This site on the plasmid stabilization protein from Verrucomicrobiota posed a mixed chemical problem. A strand offered backbone groups for hydrogen bonding, while the neighboring helices set hydrophobic side chains among lysines and arginine. The binder, an antibody Fv, had to cover nonpolar surface while accommodating the surrounding charges. All structures were models, and every outcome was a prediction drawn from the computed interface, not a measurement.

Target: MTREVRLSAQVIAFAKRLAPEPRRALKQGLKGLQQERGDIRALEANLSGYYRLRVGRHRIIFSYGADGAIDAVFIEERQLVYELFEAQFIKRLKS

Starting Fv: VH: EVQLVESGGGLVQPGRSLRLSCAASGFTFSLYGMHWARQVPGKGLEWVSGIDPIDDSTEYADSVKGRFAMSRDNAKNSLYLEMNSLRTEDTALYYCAKIAGILLSLAFSYLDVWGQGTTVTVSS VL: DIQMTQSPSSLSASVGDRVTITCRASQSISKYLSWYQQKPGKAPKLLINSASTLQSGVPPWFSGSGSGTDFTLTISSLQPEDFATYYCQQSYSEPLTFGQGTKVEIK

Co-folded model of the target and the binder:
């Protein structure tokens, strides 16, 4: 089953700042997500209901929409992704 | 508000080239995939090409592959279609169109805004 | 390529009539079907996405239904401004393909 993958503006902007090789890897990782393939894990606690896809040193935070599409909402390097997502996206969603 | 305006159409002889432009306004152009479609007068619609927002990768209908080249200039909010080796069957009204939503793939696109079109006539 | 077949190719109707247009895909496209309206000399206008989701500003007498291979556009009470050609379009896979169109004419 192939799922639609929607991207946030933050994911597009981040991808455009990458060098060609990591950008290609990111795009391929996101394409794999259409069939739910890749290094995927469910997130817990404050990030429950979200998942992350690992692509090299980057982590993509995603969730499932009510329509079954995948919403890739945030990307960062592994050391920053959870802290920044909690600060920026979870705070906005709870408001 | 959201507008797409095509230009560059005209009358050309077979084997010649033409460049279409599409000026976009009213939305953040660089975030969205864009498409070209065409319509022969009195006939149906045909998808021509698409360009994704991540790395500007392009895809083409088989009927134009190798002859047409699609590109975009995000600084100018402009979409282009370079049409080479034109044939009489390329005669059509050409539309640019914006996909709804910010999508990874050119598939799953529905085209929420269309330009008015620009006419290309390829005739001896 | 996924072929889209519309039925009928044309029809004549009176204001107030219920109009039904069908669109059939050559293979399952799930819900990834859109309907467009095109009036003479104008660009196509998106009416419905995802088989049944009405676009903002589209009159409530338009509705869409279906999934898989068989889809329907319904105009529950045809208005003078609704005389146009209607196209379905699948977006499940590239190349994106359109139906051949259904021309709705005044009787």
């Amino acid at each position: 089953m192939t799922r639609e993958v929607r991207l946030s503006a933050q994911v597009i902007a981040f991808a455009k700042r990458l060098a060609p090789e990591p950008r290609r890897a990111l795009k391929q990782g996101l394409k794999g997500l259409q069939q739910e393939r890749g290094d995927i894990r469910a997130l817990e606690a404050n990030l429950s209901g979200y998942y992350r896809l690992r692509v090299g040193r980057h982590r993509i935070i995603f969730s499932y929409g009510a329509d079954g599409a995948i919403d890739a909402v945030f990307i960062e390097e592994r050391q920053l992704v959870y802290e920044l997502f909690e600060a920026q996206f979870i705070k906005r969603l709870k408001s | 508000e959201v507008q797409l305006v095509e230009s560059g159409g005209g009358l050309v002889q077979p084997g010649r080239s033409l460049r279409l432009s599409c000026a976009a306004s009213g939305f953040t152009f660089s975030l969205y995939g864009m498409h070209w479609a065409r319509q022969v007068p009195g006939k149906g619609l045909e998808w021509v090409s698409g360009i994704d927002p991540i790395d500007d990768s392009t895809e083409y209908a088989d009927s134009v592959k190798g002859r047409f080249a699609m590109s975009r200039d995000n600084a100018k909010n402009s979409l282009y279609l370079e049409m080479n080796s034109l044939r009489t069957e390329d005669t059509a009204l050409y539309y640019c169109a914006k996909i709804a939503g910010i999508l990874l793939s050119l598939a799953f696109s529905y085209l929420d805004v269309w330009g008015q079109g620009t006419t290309v006539t390829v005739s001896s | 390529d996924i072929q889209m077949t519309q039925s009928p190719s044309s029809l004549s109707a009176s204001v107030g009539d219920r109009v039904t247009i069908t669109c059939r895909a050559s293979q399952s496209i799930s819900k990834y079907l859109s309907w467009y309206q095109q009036k003479p000399g104008k660009a196509p206008k998106l009416l419905i996405n995802s088989a049944s989701t009405l676009q903002s500003g589209v009159p409530p007498w338009f509705s869409g239904s279906g999934s898989g291979t068989d889809f329907t556009l319904t105009i529950s009470s045809l208005q003078p401004e609704d005389f146009a050609t209607y196209y379905c379009q699948q977006s499940y896979s590239e190349p994106l393909t359109f139906g051949q169109g259904t021309k709705v004419e005044i009787k």

Numbering is sequential along each chain. At the start, heavy CDR-H3 lay along the target strand, CDR-H2 faced target K16, R23 and K27, and heavy L31 rested against target A9 and I12. Each candidate was compared with the parent, the best design up to that point.

## Candidate 1

Heavy L103M, S105T and F108L together gave far lower predicted affinity. In the parent, heavy L103 lay against target E4 and R6, heavy F108 covered target T2, R3 and E4, and heavy S105 grazed target Q34. The candidate could not be placed reliably, and no single edit could be blamed.

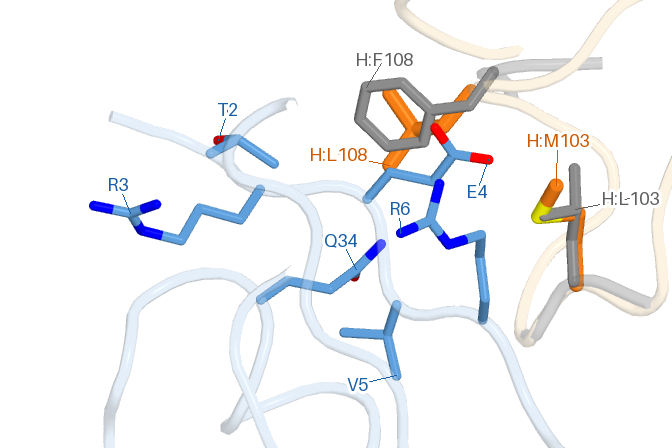
Heavy F108L and L103M near target T2 through R6, with old side chains in gray, new ones in orange and target residues in blue. The close-ups each come from a single predicted structure, whose polar contacts are dashed; only those that persist from model to model count as bonds in the text.

## Candidate 2

Heavy L103S left predicted affinity about the same. Serine traded leucine's packing for a hydrogen bond to the target V5 backbone. Light Y32 gained a bond to target E4 and heavy I102 reached target A9, while heavy F108 lost target T2 and R3. These changes may have balanced out, and the parent stayed.

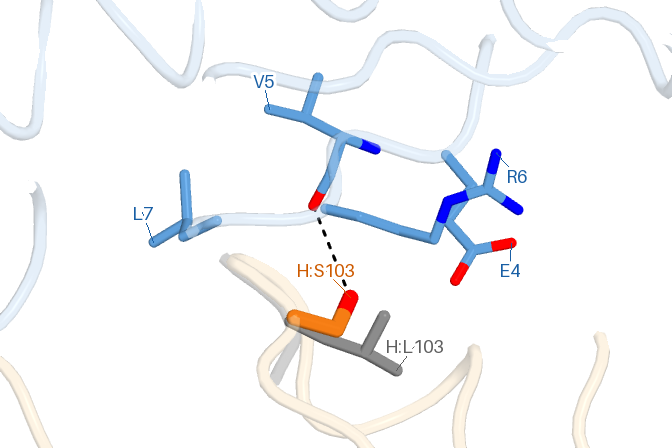
Heavy L103S beside target E4, V5, R6 and L7.

## Candidate 3

With heavy I102Q, predicted affinity was higher, and this became the parent. Glutamine kept the backbone pairing with target L7 and the contact with target I12, but exchanged packing against L7 for another hydrogen bond to its backbone. The amide plausibly suited an exposed strand edge.

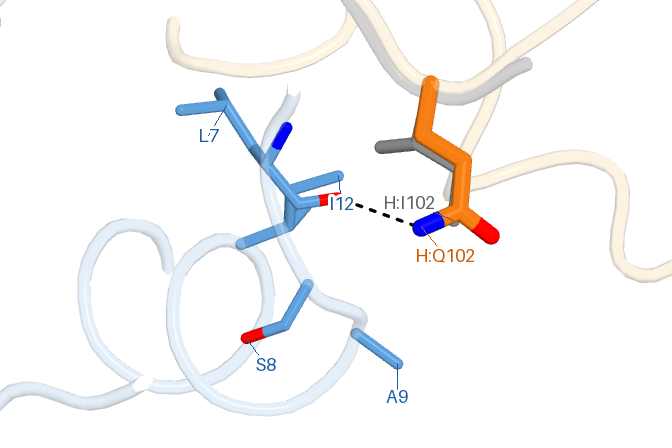
Heavy I102Q with target L7, S8, A9 and I12.

## Candidate 4

Heavy S105Y lowered predicted affinity. Serine had brushed target Q34, and the much larger ring only skimmed target K31 and Q34. Light Y32 gained a bond to the target E4 backbone, but heavy I54 lost its packing with target L7 and heavy Q102 its extra bond there. The bulk may have shifted the fit.

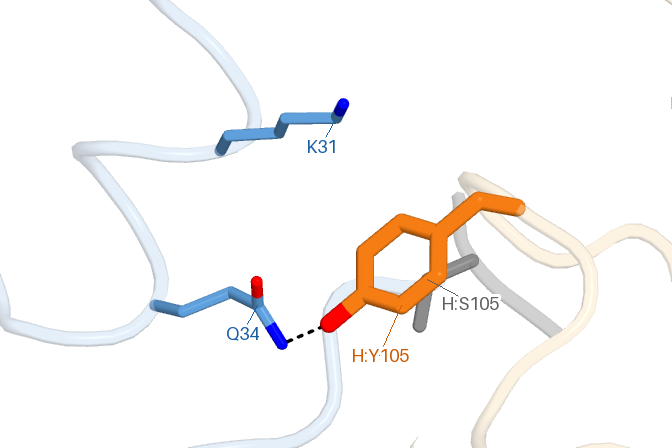
Heavy S105Y near target K31 and Q34.

## Candidate 5

Heavy D52Q raised predicted affinity and was carried forward. A salt bridge to target K27 became a neutral hydrogen bond, which did not itself explain the gain. With heavy D55 already pairing with that lysine, a second carboxylate may have been costly to strip of water.

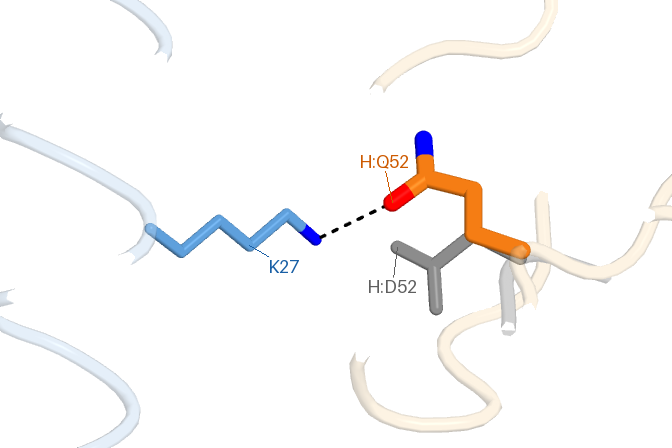
Heavy D52Q facing target K27.

## Candidate 6

Combining heavy P53V, A100L and L103N gave higher predicted affinity and a new parent. Heavy V53 kept the backbone bond to target K16 and added packing against target I12. Heavy N103 hydrogen-bonded to target E4, which leucine had merely rested against, while heavy 100 had no lasting target contact before or after.

Elsewhere, heavy I54 met target R23, light K31 formed a salt bridge with target D67, and light Y32 bonded to target E4. The credit could not be divided among the edits.

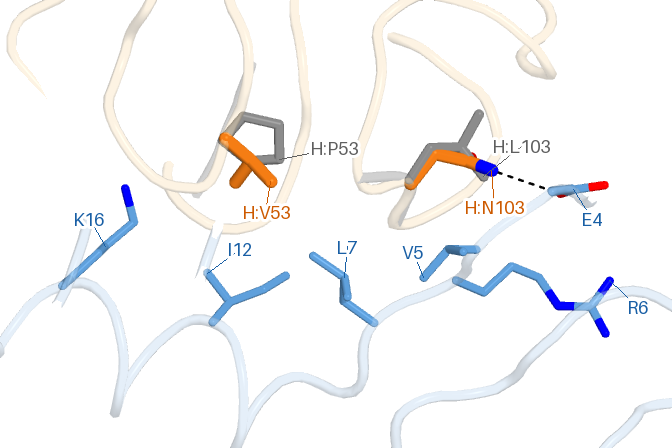
Heavy L103N and P53V with target E4, V5, I12 and K16.

## Candidate 7

Predicted affinity was far lower with heavy D55E, heavy L104K and light Y92R, and no dependable complex emerged. Heavy D55 had paired with target K27, and light Y92 had only grazed target T2. Heavy L104 had nestled among target V5, L7, L30 and K31, a largely nonpolar setting that probably disfavored lysine, though that edit was not isolated.

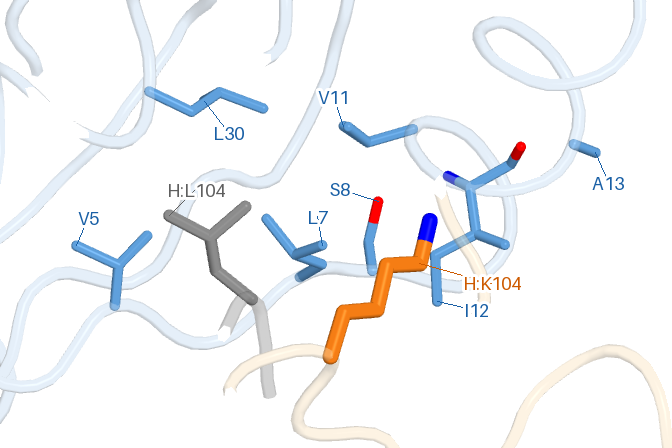
Heavy L104K, laid onto the parent's pose, among target V5, L7 and L30.

## Candidate 8

Heavy Q102H, N103V and L104R sent predicted affinity far lower. They replaced the stretch that bonded to target L7, E4 and V5, removing both amides and putting a charge in leucine's place. The model found no convincing arrangement, leaving their separate effects unknown.

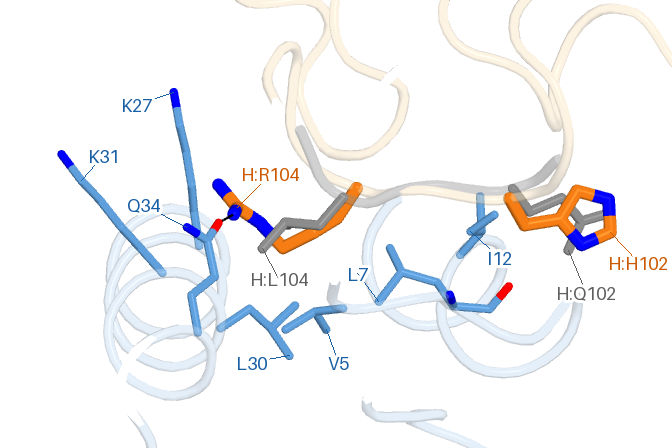
Heavy L104R and Q102H near target V5, L7, I12 and L30.

## Candidate 9

For heavy D56E, Q102I and F108K, predicted affinity was far lower, with no trustworthy placement. Heavy D56 had scarcely reached target K16, and isoleucine at heavy 102 had been accommodated in the starting design. Suspicion therefore fell on replacing the heavy F108 ring with a positive charge near target R3, though this remained an inference.

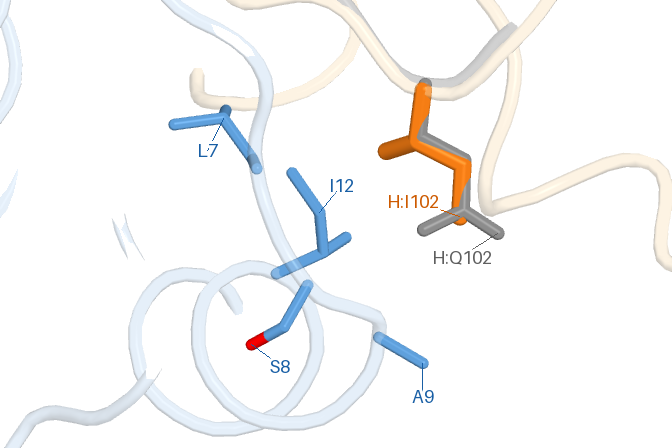
Heavy Q102I beside target L7, S8, A9 and I12.

## Candidate 10

Heavy S57A made little difference to predicted affinity and was not kept. Alanine lost serine's hydrogen bond to target K27 and retained only a glancing contact. That bond seemed dispensable, perhaps because heavy Q52 and D55 already engaged the lysine.

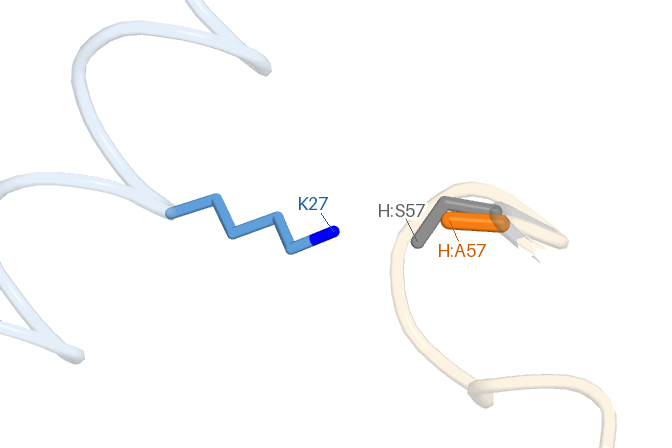
Heavy S57A next to target K27.

## Candidate 11

Heavy L104R alone made predicted affinity far lower, and the complex could not be modeled with confidence. Arginine presumably could not bury its charge where leucine had met target V5, L7 and L30, especially beside the positive target K31. This edit could have accounted for candidate 8's result.

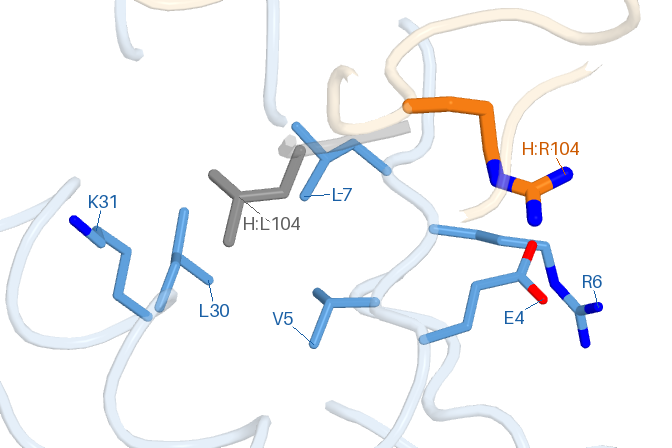
Heavy L104R, laid onto the parent's pose, near target V5, L7, L30 and K31.

## Candidate 12

Under heavy F108E, predicted affinity was lower. Glutamate still touched target E4 and bonded to target Q34, but gave up target T2 and R3. Heavy N103 gained packing against target E4, while light Y32 lost that residue and light K31 lost target D67. Reduced coverage and a like charge beside target E4 probably outweighed the gains.

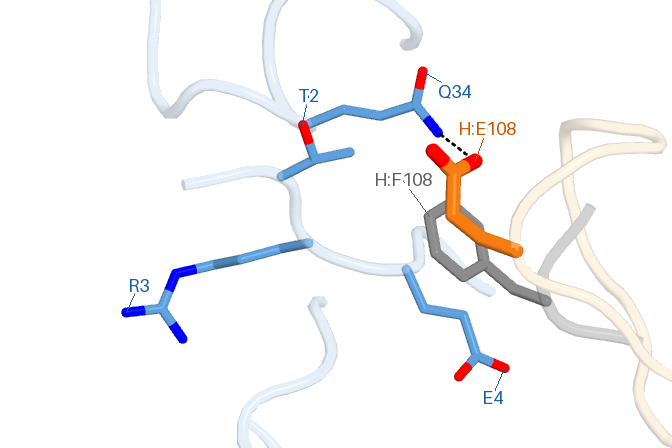
Heavy F108E with target T2, R3, E4 and Q34.

## Candidate 13

Heavy Q102L left predicted affinity essentially level, so glutamine stayed. Leucine preserved the backbone pairing with target L7 and the contact with target I12, exchanging the extra hydrogen bond for packing against target A9. Nonpolar contact could apparently stand in for the amide's bond.

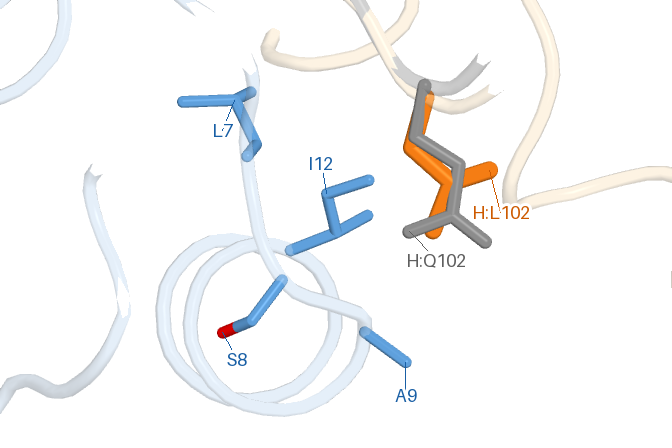
Heavy Q102L beside target L7, S8, A9 and I12.

## Candidate 14

Far lower predicted affinity followed heavy Q52G, D55Y and L104G. These edits removed the amide and carboxylate that had held target K27, along with the leucine side chain that met target V5, L7 and L30. No reliable binding geometry was found, and either loss could have contributed.

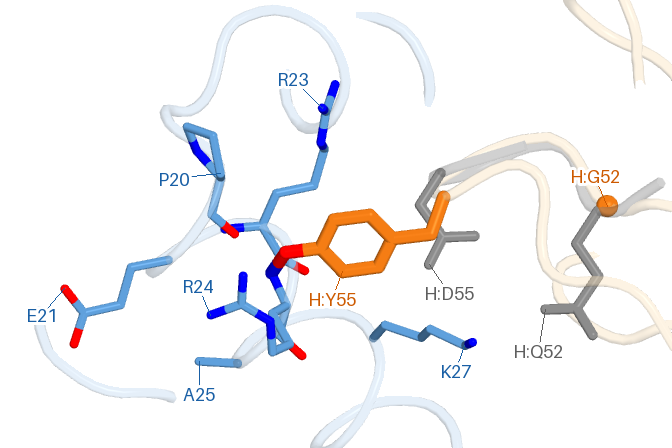
Heavy D55Y and Q52G near target R23, R24 and K27.

## Candidate 15

Heavy D56H, heavy F108K and light Y92R resulted in far lower predicted affinity and no credible placement. Heavy D56 and light Y92 had made only marginal contacts, whereas heavy F108 had covered target T2 through E4. Losing the ring and adding positive charge near target R3 were plausible causes, neither isolated here.

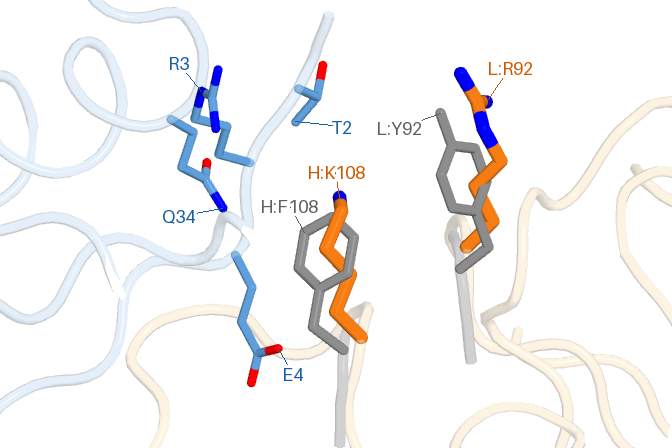
Heavy F108K and light Y92R around target T2, R3, E4 and Q34.

## Candidate 16

Predicted affinity held about steady with heavy S105T, which was not adopted. Threonine, like serine, just brushed target Q34. This peripheral position seemed to accept an extra methyl group more easily than tyrosine's ring.

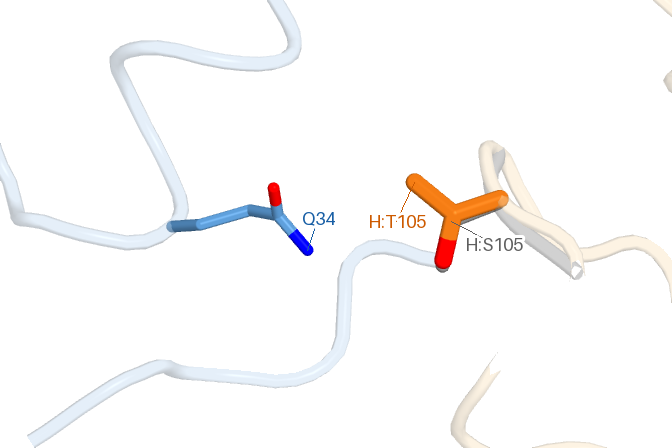
Heavy S105T near target Q34.

## Candidate 17

Heavy I54L produced no clear change in predicted affinity, and the parent stood. Leucine kept target L7 but traded target A15 and R23 for K27. Either aliphatic shape apparently found enough nonpolar surface, including the carbon stems of basic residues.

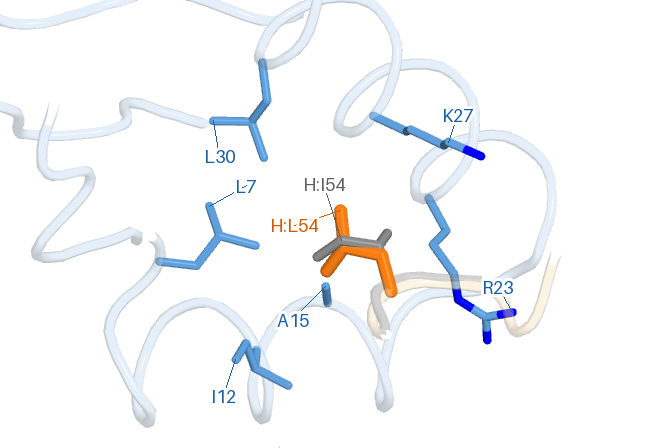
Heavy I54L among target L7, A15, R23 and K27.

## Candidate 18

Heavy L104V reduced predicted affinity. Valine kept the backbone bond to target V5 and all of leucine's neighbors, even adding target Q34. However, heavy L31 lost target A9, heavy I54 lost target R23, and heavy Q52 merely leaned on target K27 instead of bonding to it. The shorter side chain may have reseated the Fv less favorably.

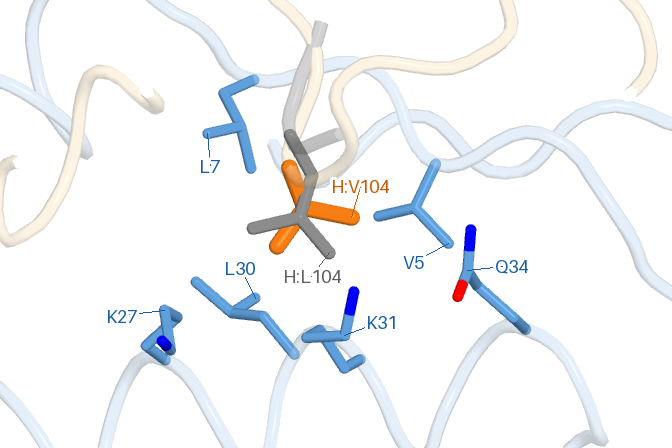
Heavy L104V among target V5, L7, L30, K31 and Q34.

## What the predictions favored

The best design was candidate 6, carrying heavy D52Q, P53V, A100L, I102Q and L103N. Its modeled interface was confident, and its predicted affinity was far higher than the start's.

Final Fv: VH: EVQLVESGGGLVQPGRSLRLSCAASGFTFSLYGMHWARQVPGKGLEWVSGIQVIDDSTEYADSVKGRFAMSRDNAKNSLYLEMNSLRTEDTALYYCAKILGQNLSLAFSYLDVWGQGTTVTVSS VL: DIQMTQSPSSLSASVGDRVTITCRASQSISKYLSWYQQKPGKAPKLLINSASTLQSGVPPWFSGSGSGTDFTLTISSLQPEDFATYYCQQSYSEPLTFGQGTKVEIK

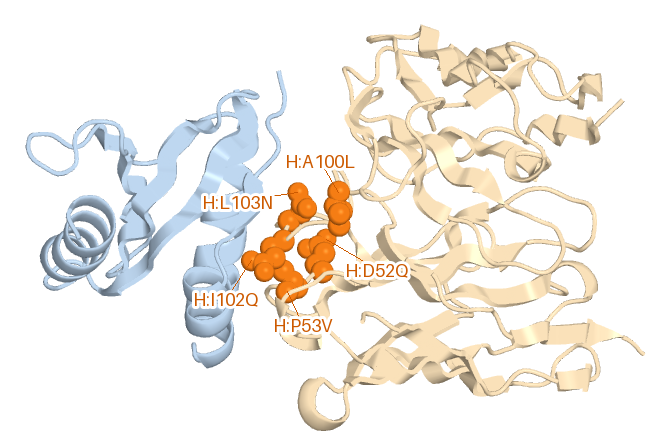
The whole final complex, with the target in pale blue, the binder in pale orange and side chains differing from the start as orange spheres.

The predictions favored CDR-H3 pairing its backbone with target V5 and L7, anchored by leucine at heavy 104 and supported by phenylalanine at heavy 108. Heavy 102 accepted glutamine or leucine, and heavy 103 tolerated small polar residues near target E4. In CDR-H2, the preferred arrangement put neutral glutamine at heavy 52 beside the heavy D55 salt bridge to target K27, with aliphatic residues at heavy 53 and 54. Heavy L31, light K31 and light Y32 completed the modeled interface but were never varied. The changes to avoid, by these predictions, were a charged or shorter side chain at heavy 104, a charge in place of the ring at heavy 108, and a bulky ring at heavy 105.